The target is a DUF2513 domain-containing protein from Oceanithermus sp.

Target sequence: MELDWELFNSILKRVESMPPGDWLQLDDPLEVEHALLLRDGGLVELLDVSTHDGKAVVIKRLTLQGHNYLNHIRNETVYRKLKEYVAQSGGRFAFDVILALAKKYALGLMS

Starting antibody Fv, numbered sequentially along each chain: VH: EVQLVESGGGLVQPGGSLRLSCAASGFTFSGYSMSWVRQAPGKGLEWVSVIFVTGRTNYADSVKGRFTISRHNSKNTLYLQMNSLRAEDTAVYYCARLNNTLDVWGQGTTVTVSS VL: DIVMTQSPSFLSASVGDRVTITCRASQGVHEYNLAWYQQKPGKAPKLLIYAVDKLQSGVPSRFSGSGSGTEFTLTISSLQPEDFATYYCQQYSPGGRFTFGQGTKLEIK

Predicted complex (target, then binder):
């Protein structure tokens, strides 16, 4: 499965926009796999709500790391630099590298 | 405010084709899955189709192979191409935003399939 | 697909009454996947309740939902003139598939 950086970002932004106590249900296979990777990366908390009809997950909230990542990529310079990294990778990026680069680029703007 | 506005309904002969449009505003259209739901005169609600954020689609068995859902994210527009129309396809067609449930609905556009 | 069956199909009640509408699913429905809609004549449906018991923004607190498994209820605690409408339950299945109950028409008197 090739990772889609903008799909990761879209999911995170949708979770951020939710009222407190709400959730985001995903049941498209590609979205489910991306959500599971976001959980594995420590950016969201989710529950498996699959039925015999198919897989689905419910994202309950962003973690602090998820919020911090979104705050970093709101800066257009950080976003643009990450977009360049993803483009150079040919779609074969590591998401933990994305997280580290987002922090690095954000810190670089502070100096 | 979030709005959905359908258009393209009308009278069509059996076997004919029609394309519905749904214009979205007030939200990031590309970030949401979208659905069509229809309601025949005097009847209840029937789900028709969904298009996910990823572009993947799904259809009710009654329309599979005849209807095609699509979206144009830069134009904030959802489409339903309806081919091989039948009398039983006569209904008000609503577009709706999928956000766990169908939380925002358009006002509907009427399709009449009649000889 | 999961068949949703509402009862009653038709209900007559007075302003101020407590009203309960039941929805029964042919298979178990996860609580996150059950919603209720209100529809007035000539208008689009409007989401009332999602996830069995959560009120959509702007919905009066006289509306409530409950249930689990295969049986769910919508309750209006004190009926108002604007509540006369048709009510639908709806389940969501993975793959973006919805099924709706046949509807319950709520009328005055």
């Amino acid at each position: 499965m090739e990772l889609d950086w903008e799909l990761f970002n879209s999911i995170l932004k949708r979770v951020e926009s939710m009222p407190p106590g709400d959730w985001l249900q995903l049941d498209d296979p590609l979205e489910v796999e991306h959500a599971l990777l976001l959980r594995d990366g420590g950016l969201v908390e989710l529950l498996d709500v699959s039925t015999h009809d198919g897989k689905a997950v419910v994202i309950k909230r962003l973690t602090l790391q998820g919020h911090n990542y979104l705050n970093h990529i709101r800066n257009e310079t950080v976003y643009r630099k990450l977009k360049e990294y993803v483009a150079q990778s040919g779609g074969r990026f590591a998401f933990d590298v994305i997280l580290a680069l987002a922090k690095k680029y954000a810190l670089g703007l502070m100096s | 405010e979030v709005q959905l506005v359908e258009s393209g309904g009308g009278l069509v002969q059996p076997g004919g084709s029609l394309r519905l449009s749904c214009a979205a505003s007030g939200f990031t259209f590309s970030g949401y899955s979208m659905s069509w739901v229809r309601q025949a005169p005097g009847k209840g609600l029937e789900w028709v189709s969904v298009i996910f954020v990823t572009g993947r689609t799904n259809y009710a068995d009654s329309v599979k192979g005849r209807f095609t859902i699509s979206r144009h994210n830069s134009k904030n527009t959802l489409y339903l191409q309806m081919n091989s129309l039948r009398a039983e396809d006569t209904a008000v067609y609503y577009c709706a935003r999928l956000n766990n449930t169908l939380d925002v609905w358009g006002q509907g556009t009427t399709v009449t399939v009649s000889s | 697909d999961i068949v949703m069956t509402q009862s009653p199909s038709f209900l007559s009640a007075s302003v101020g009454d407590r009203v309960t509408i039941t929805c029964r699913a042919s298979q178990g429905v996860h609580e996150y996947n059950l919603a209720w809609y209100q529809q007035k004549p000539g208008k689009a449906p409007k989401l009332l309740i999602y996830a069995v018991d959560k009120l959509q923004s702007g919905v009066p607190s006289r509306f409530s939902g409950s249930g689990s498994g295969t049986e769910f209820t919508l309750t209006i605690s004190s009926l108002q003139p604007e509540d006369f409408a048709t009510y639908y339950c709806q389940q969501y299945s993975p793959g973006g598939r919805f099924t709706f109950g046949q509807g319950t028409k709520l009328e005055i008197k």

None of these binders has been made or assayed, and all structures and binding effects are computed predictions.

## Trial 1: VH F52M

VH F52, in CDR-H2, packs against target D28 and is mutated to methionine. Introducing F52M is predicted to lower binding, so the starting design remains the incumbent. The variant has no reliable pose from which to read contacts. A flexible side chain may support this part of the target less well than a rigid ring.

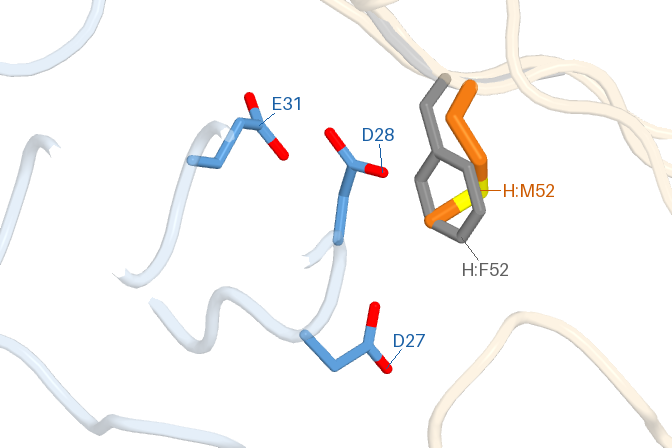
VH F52M near target D27, D28 and E31, with the old side chain in gray, the new one in orange and target residues in blue. In every panel, a dashed line is a polar contact in that particular model; the description keeps to bonds found in a majority of the models.

## Trial 2: VH G31A

VH G31, in CDR-H1, hydrogen-bonds through its backbone to R14 on a target helix. Taken alone, the G31A variant is expected to bind about as tightly as the incumbent, and it is not adopted. Alanine keeps the hydrogen bond and also packs against R14, but the extra methyl group seems to contribute little.

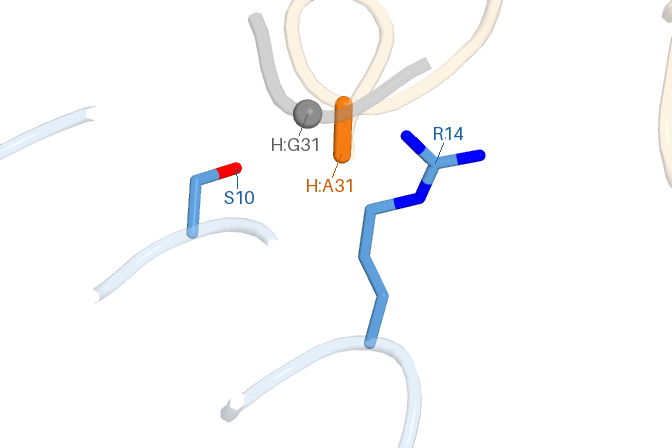
VH G31A with target S10 and R14.

## Trial 3: VL P94A

VL P94, in CDR-L3, rests against G54 in a target loop. Carrying P94A, the binder is improved in predicted binding and becomes the incumbent.

Alanine touches both G54 and K55 of the target. Elsewhere, VL Y32 gains contact with target L47, and VL D1 approaches the like-charged target D53. The hydrogen bonds from VH G31 to target R14 and VL Y50 to target D22 disappear, as does the contact of VH R56 with target P29. Removing the proline constraint may let CDR-L3 settle better, although these scattered changes single out no cause.

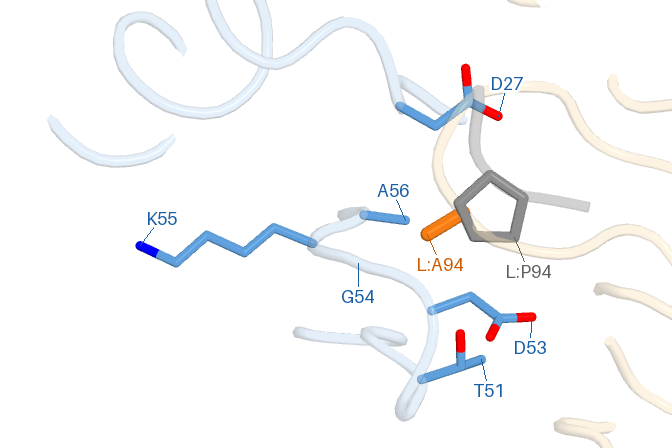
VL P94A with target D27, T51, D53, G54, K55 and A56.

## Trial 4: VL Y32V

VL Y32, in CDR-L1, lies against a hydrophobic patch formed by target W23, L47 and V58. Binding-wise, the Y32V variant is predicted to be severely impaired, and tyrosine stays. No dependable pose emerges. Valine is hydrophobic but probably too short to span the patch.

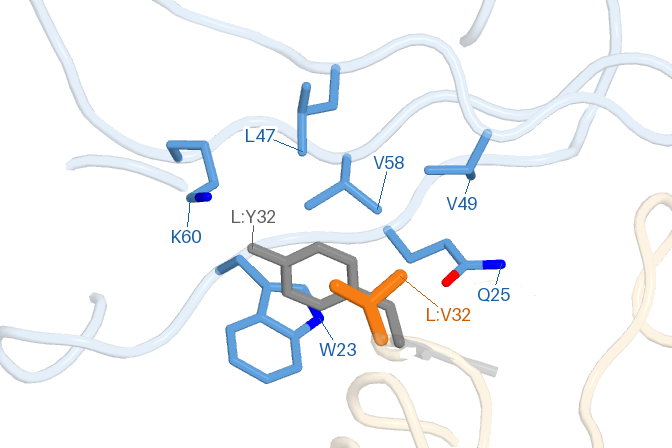
VL Y32V with target W23, Q25, L47, V49, V58 and K60.

## Trial 5: VH R56N

VH R56, in CDR-H2, packs against target D28 and L30 and forms a salt bridge with D28. With R56N, the binder is predicted to bind more avidly, and this variant takes over as the incumbent. Asparagine packs against D28 and hydrogen-bonds to it. A compact amide plausibly satisfies the carboxylate without the cost of immobilizing a long arginine.

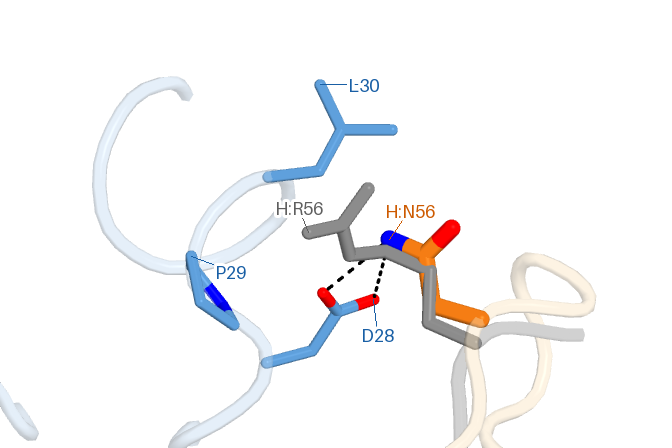
VH R56N with target D28, P29 and L30.

## Trial 6: VH V53H

VH V53, in CDR-H2, only grazes the target's helical residues R14 and E31. Relative to the incumbent, V53H is computed to bind far worse and is discarded. Histidine hydrogen-bonds to both residues and packs against E31, while VH T54 gains packing with target D28. These additions do not explain the loss, though burying polar groups may cost more than the new bonds return.

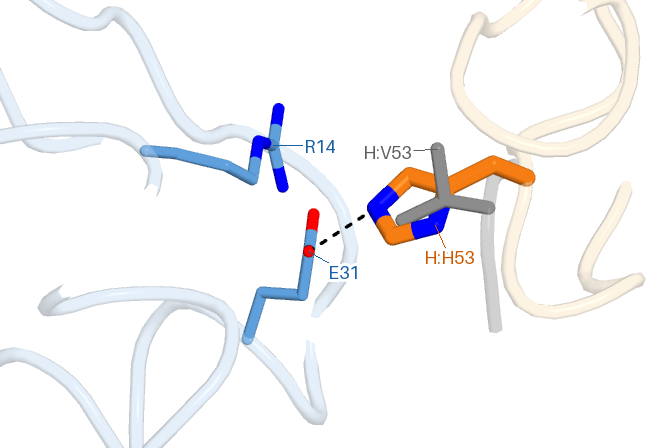
VH V53H with target R14 and E31.

## Trial 7: VL Y92L

VL Y92, in CDR-L3, packs against target Q25 and D27 and hydrogen-bonds to D27. Introducing Y92L is expected to lower binding sharply, so the incumbent stands. The variant's placement on the target is uncertain. Leucine cannot donate a side-chain hydrogen bond, which probably leaves D27 short of a polar partner.

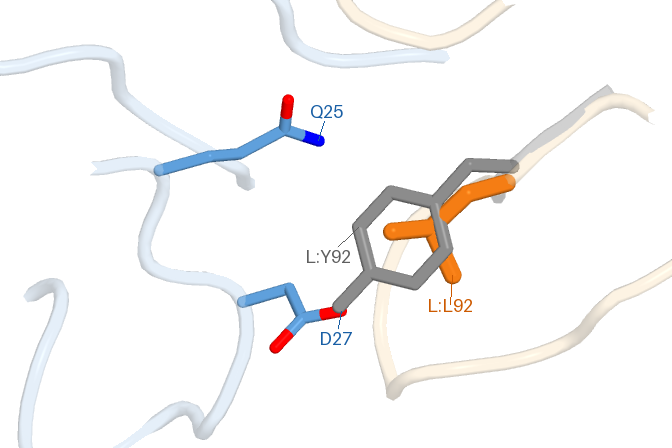
VL Y92L, overlaid on the incumbent's pose, with target Q25 and D27.

## Trial 8: VH N100F

VH N100, in CDR-H3, hydrogen-bonds to the backbone of target W23 and Q25 and packs against W23. Taken alone, the N100F variant is predicted to bind much less tightly than the incumbent, and it is dropped. It yields no trustworthy pose. An amide can both donate and accept bonds to exposed backbone, whereas a phenyl ring offers neither and may crowd the site.

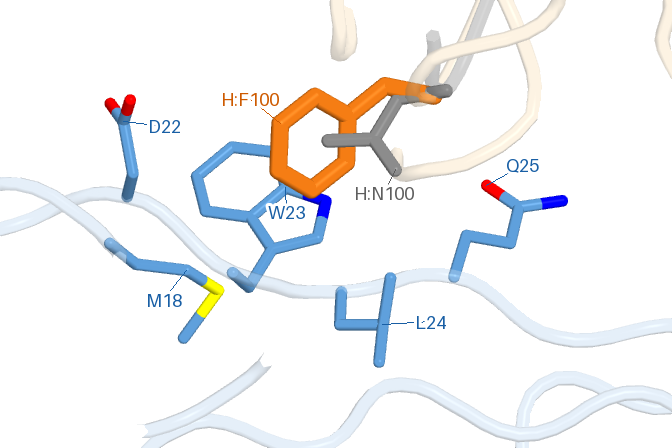
VH N100F with target M18, D22, W23, L24 and Q25.

## Trial 9: VL Y32W

In the current incumbent, VL Y32 covers target W23, L47, V49 and V58 and hydrogen-bonds to K60. Carrying Y32W, the binder is greatly impaired in predicted binding, and the mutation is not kept.

Tryptophan retains W23, V49 and V58 but loses L47 and K60. VL Y50 gains packing and a hydrogen bond with target D22, and VH T54 gains packing with target D28. However, the hydrogen bonds from VL S93 to target D53 and VL G95 to target D27 break. The larger ring lacks the hydroxyl and seems to shift the fit, suggesting that aromaticity alone is insufficient.

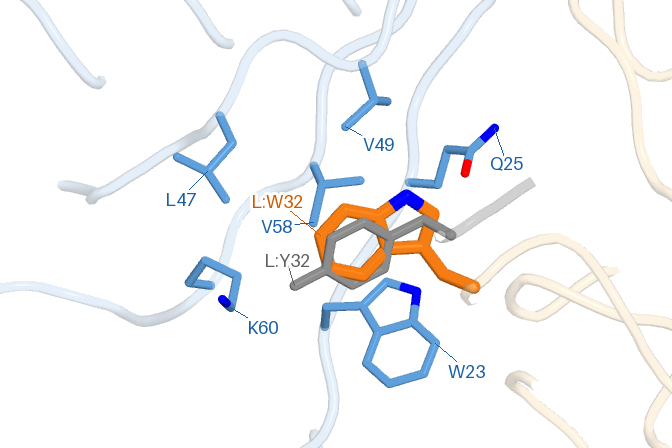
VL Y32W with target W23, Q25, L47, V49, V58 and K60.

## Trial 10: VH T54V

VH T54, in CDR-H2, packs against the target's helical residues L7, L30 and E31 and hydrogen-bonds to D28. Binding-wise, the T54V variant is expected to be heavily impaired, so threonine is retained. Valine packs against L7, D28 and E31 without the hydrogen bond. VL Q27 also loses contact with target H52, and VL G95 loses its backbone bond to target D27. Because valine and threonine are similar in shape, the missing hydroxyl is the likely cause.

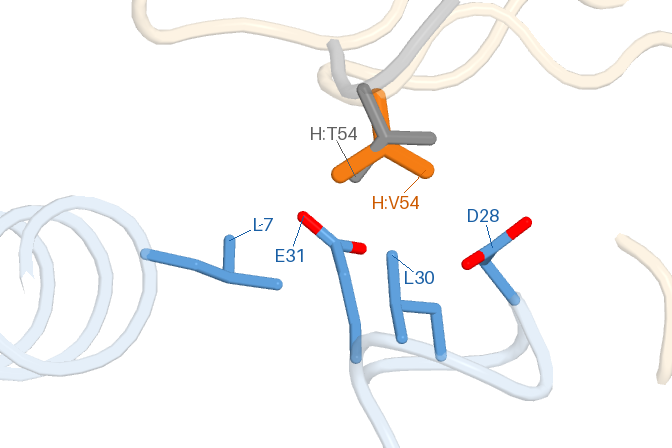
VH T54V with target L7, D28, L30 and E31.

## Trial 11: VL Y32N

Asparagine now replaces VL Y32, which contacts target W23, L47, V49 and V58 and hydrogen-bonds to K60. With Y32N, the binder is computed to bind far less avidly, and the incumbent is kept. The modelled complex is too uncertain to interpret. Together with the valine and tryptophan variants, this suggests that the site needs both a ring of suitable size and a hydroxyl that reaches K60.

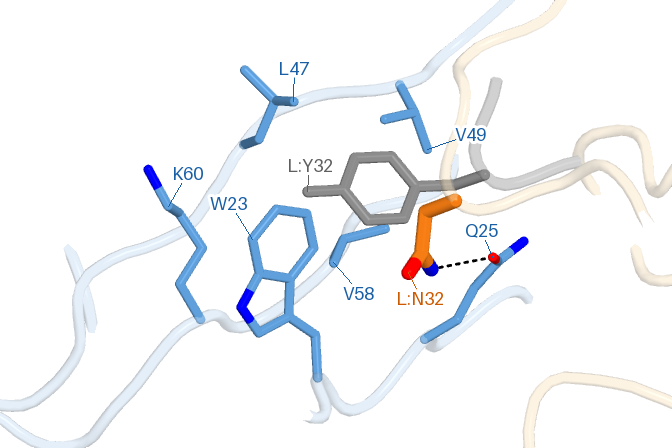
VL Y32N with target W23, Q25, L47, V49, V58 and K60.

## Trial 12: VH V53T

Threonine is placed at VH V53, which makes only marginal contact with target R14 and E31. Relative to the incumbent, V53T is predicted to bind worse and is set aside. Threonine hydrogen-bonds to E31, while VL S93 loses its bond to target D53. As with histidine, a new bond to E31 brings no benefit, so a modest nonpolar residue may suit this position better.

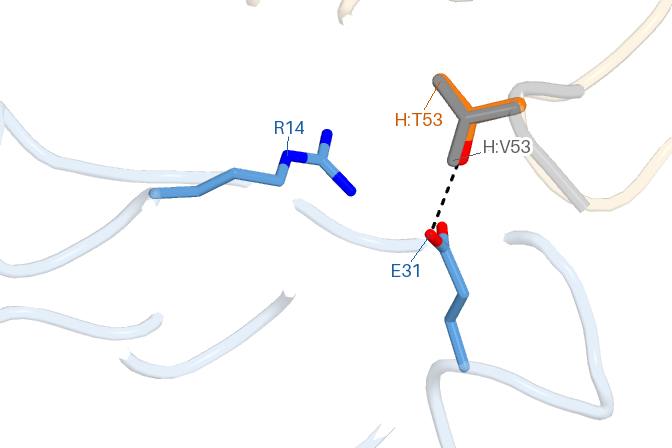
VH V53T with target R14 and E31.

## Trial 13: VH N56L

VH N56 packs against target D28 and hydrogen-bonds to it. Introducing N56L is predicted to reduce binding greatly, and asparagine stays. No credible pose is obtained. Leucine is similar in size but cannot pair with the carboxylate as arginine and asparagine do, which points to a need for a hydrogen-bond donor.

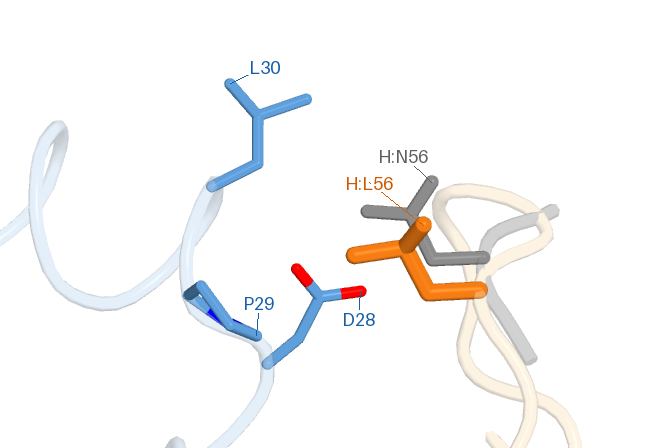
VH N56L with target D28, P29 and L30.

## Trial 14: VL Y92R

Arginine replaces VL Y92, which packs against target Q25 and D27 and hydrogen-bonds to D27. Taken alone, the Y92R variant is expected to bind more tightly than the incumbent, which it replaces.

Arginine keeps the Q25 packing and forms a salt bridge with D27. VH N100 gains packing with target Q25, and the VL A94 backbone bonds to target T51, although VL S93 loses its bond to target D53. The order of arginine, tyrosine and then leucine suggests that D27 favors a long donor, preferably a positively charged one.

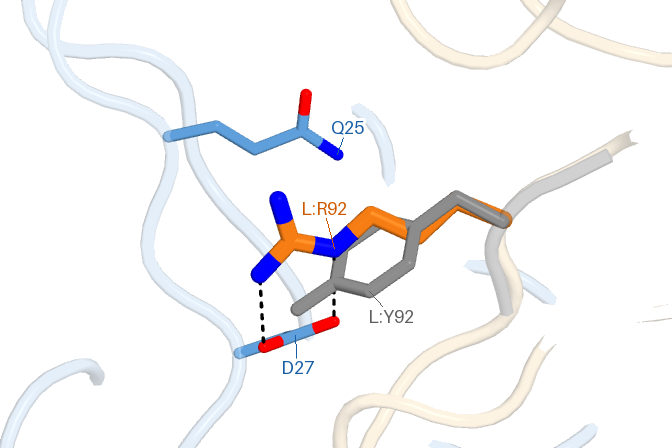
VL Y92R with target Q25 and D27.

## Trial 15: VH F52I

VH F52 now packs against both D27 and D28 of the target. Carrying F52I, the binder is strongly impaired in modelled binding, so phenylalanine remains. Isoleucine touches only D28, and VH N100 loses its packing with target Q25. Since methionine also fares worse, the broad, flat ring probably matters more than hydrophobicity alone.

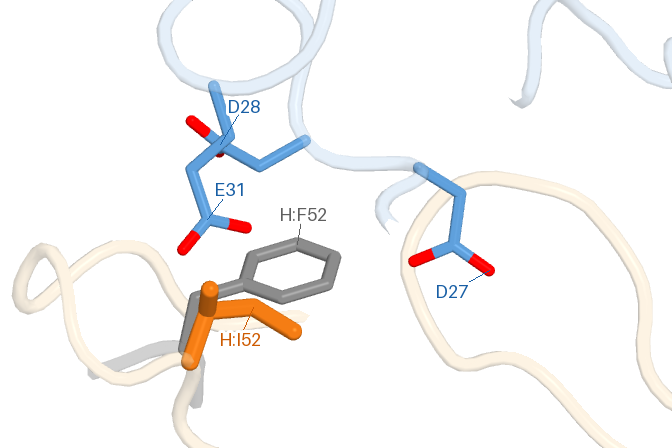
VH F52I with target D27, D28 and E31.

## Trial 16: VH S33A

VH S33, in CDR-H1, makes no consistent contact with the target. Binding-wise, the S33A variant is predicted to be essentially unchanged, and it is not carried forward. Alanine makes no stable contact either, so the hydroxyl appears dispensable.

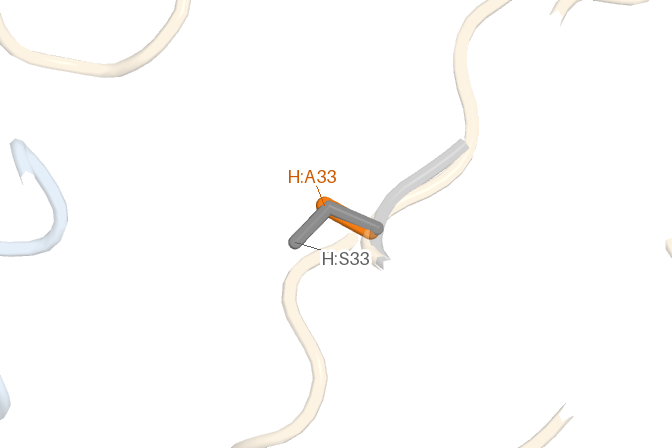
VH S33A, with no target residue near enough to be drawn.

## Trial 17: VL F98H

VL F98, in CDR-L3, has no persistent contact with the target. With F98H, the binder is expected to bind much as before, and the incumbent is retained. Histidine likewise forms no lasting contact, which probably accounts for the indifference.

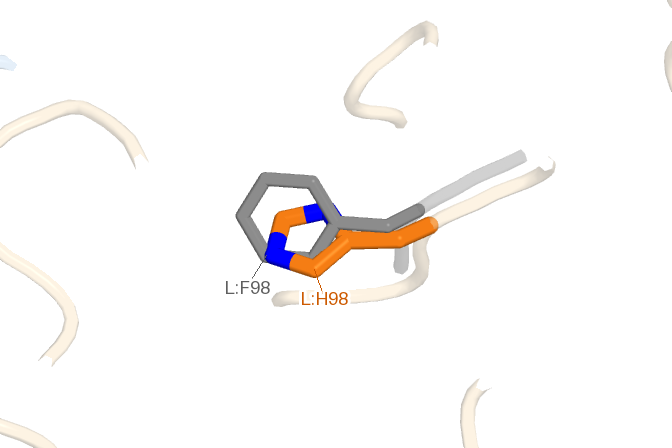
VL F98H, with no target residue within drawing range.

## The final design and the target's preferences

The best design carries VL P94A, VH R56N and VL Y92R. It is predicted to bind far better than the starting design, with a confidently modelled interface.

Final sequence: VH: EVQLVESGGGLVQPGGSLRLSCAASGFTFSGYSMSWVRQAPGKGLEWVSVIFVTGNTNYADSVKGRFTISRHNSKNTLYLQMNSLRAEDTAVYYCARLNNTLDVWGQGTTVTVSS VL: DIVMTQSPSFLSASVGDRVTITCRASQGVHEYNLAWYQQKPGKAPKLLIYAVDKLQSGVPSRFSGSGSGTEFTLTISSLQPEDFATYYCQQRSAGGRFTFGQGTKLEIK

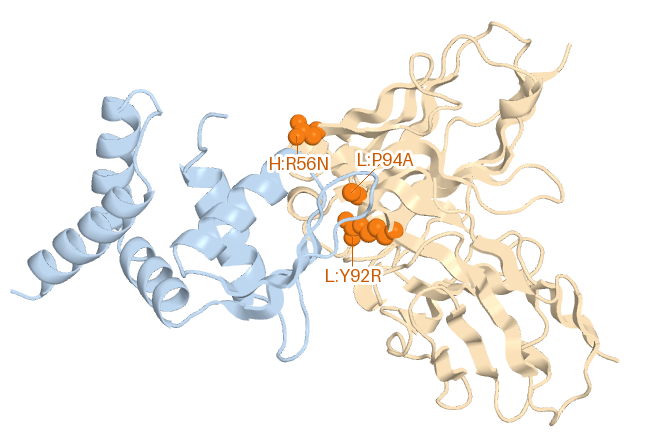
The final complex, with the target in pale blue, the binder in pale orange and side chains that differ from the start as orange spheres.

The predictions favor a binder that supplies polar partners to the target's acidic loop. D27 is best served by arginine at VL 92, supported by backbone bonds from VL G95 and G96. D28 favors the small donors VH T54 and N56, with the ring of VH F52 lying against both aspartates.

On the hydrophobic patch of target W23, L47, V49 and V58, the preferred residue is tyrosine at VL 32, which also bonds to target K60. VH N100 provides an amide for the backbone of target W23 and Q25, and alanine is favored over proline at VL 94, beside target G54.

The predictions argue against nonpolar replacements at VH 54, 56 and 100 or VL 92, and against exchanging either VH F52 or VL Y32. They also disfavor polar residues at VH 53, even when these add hydrogen bonds. The mutations tried at VH 31, VH 33 and VL 98 leave predicted binding about the same.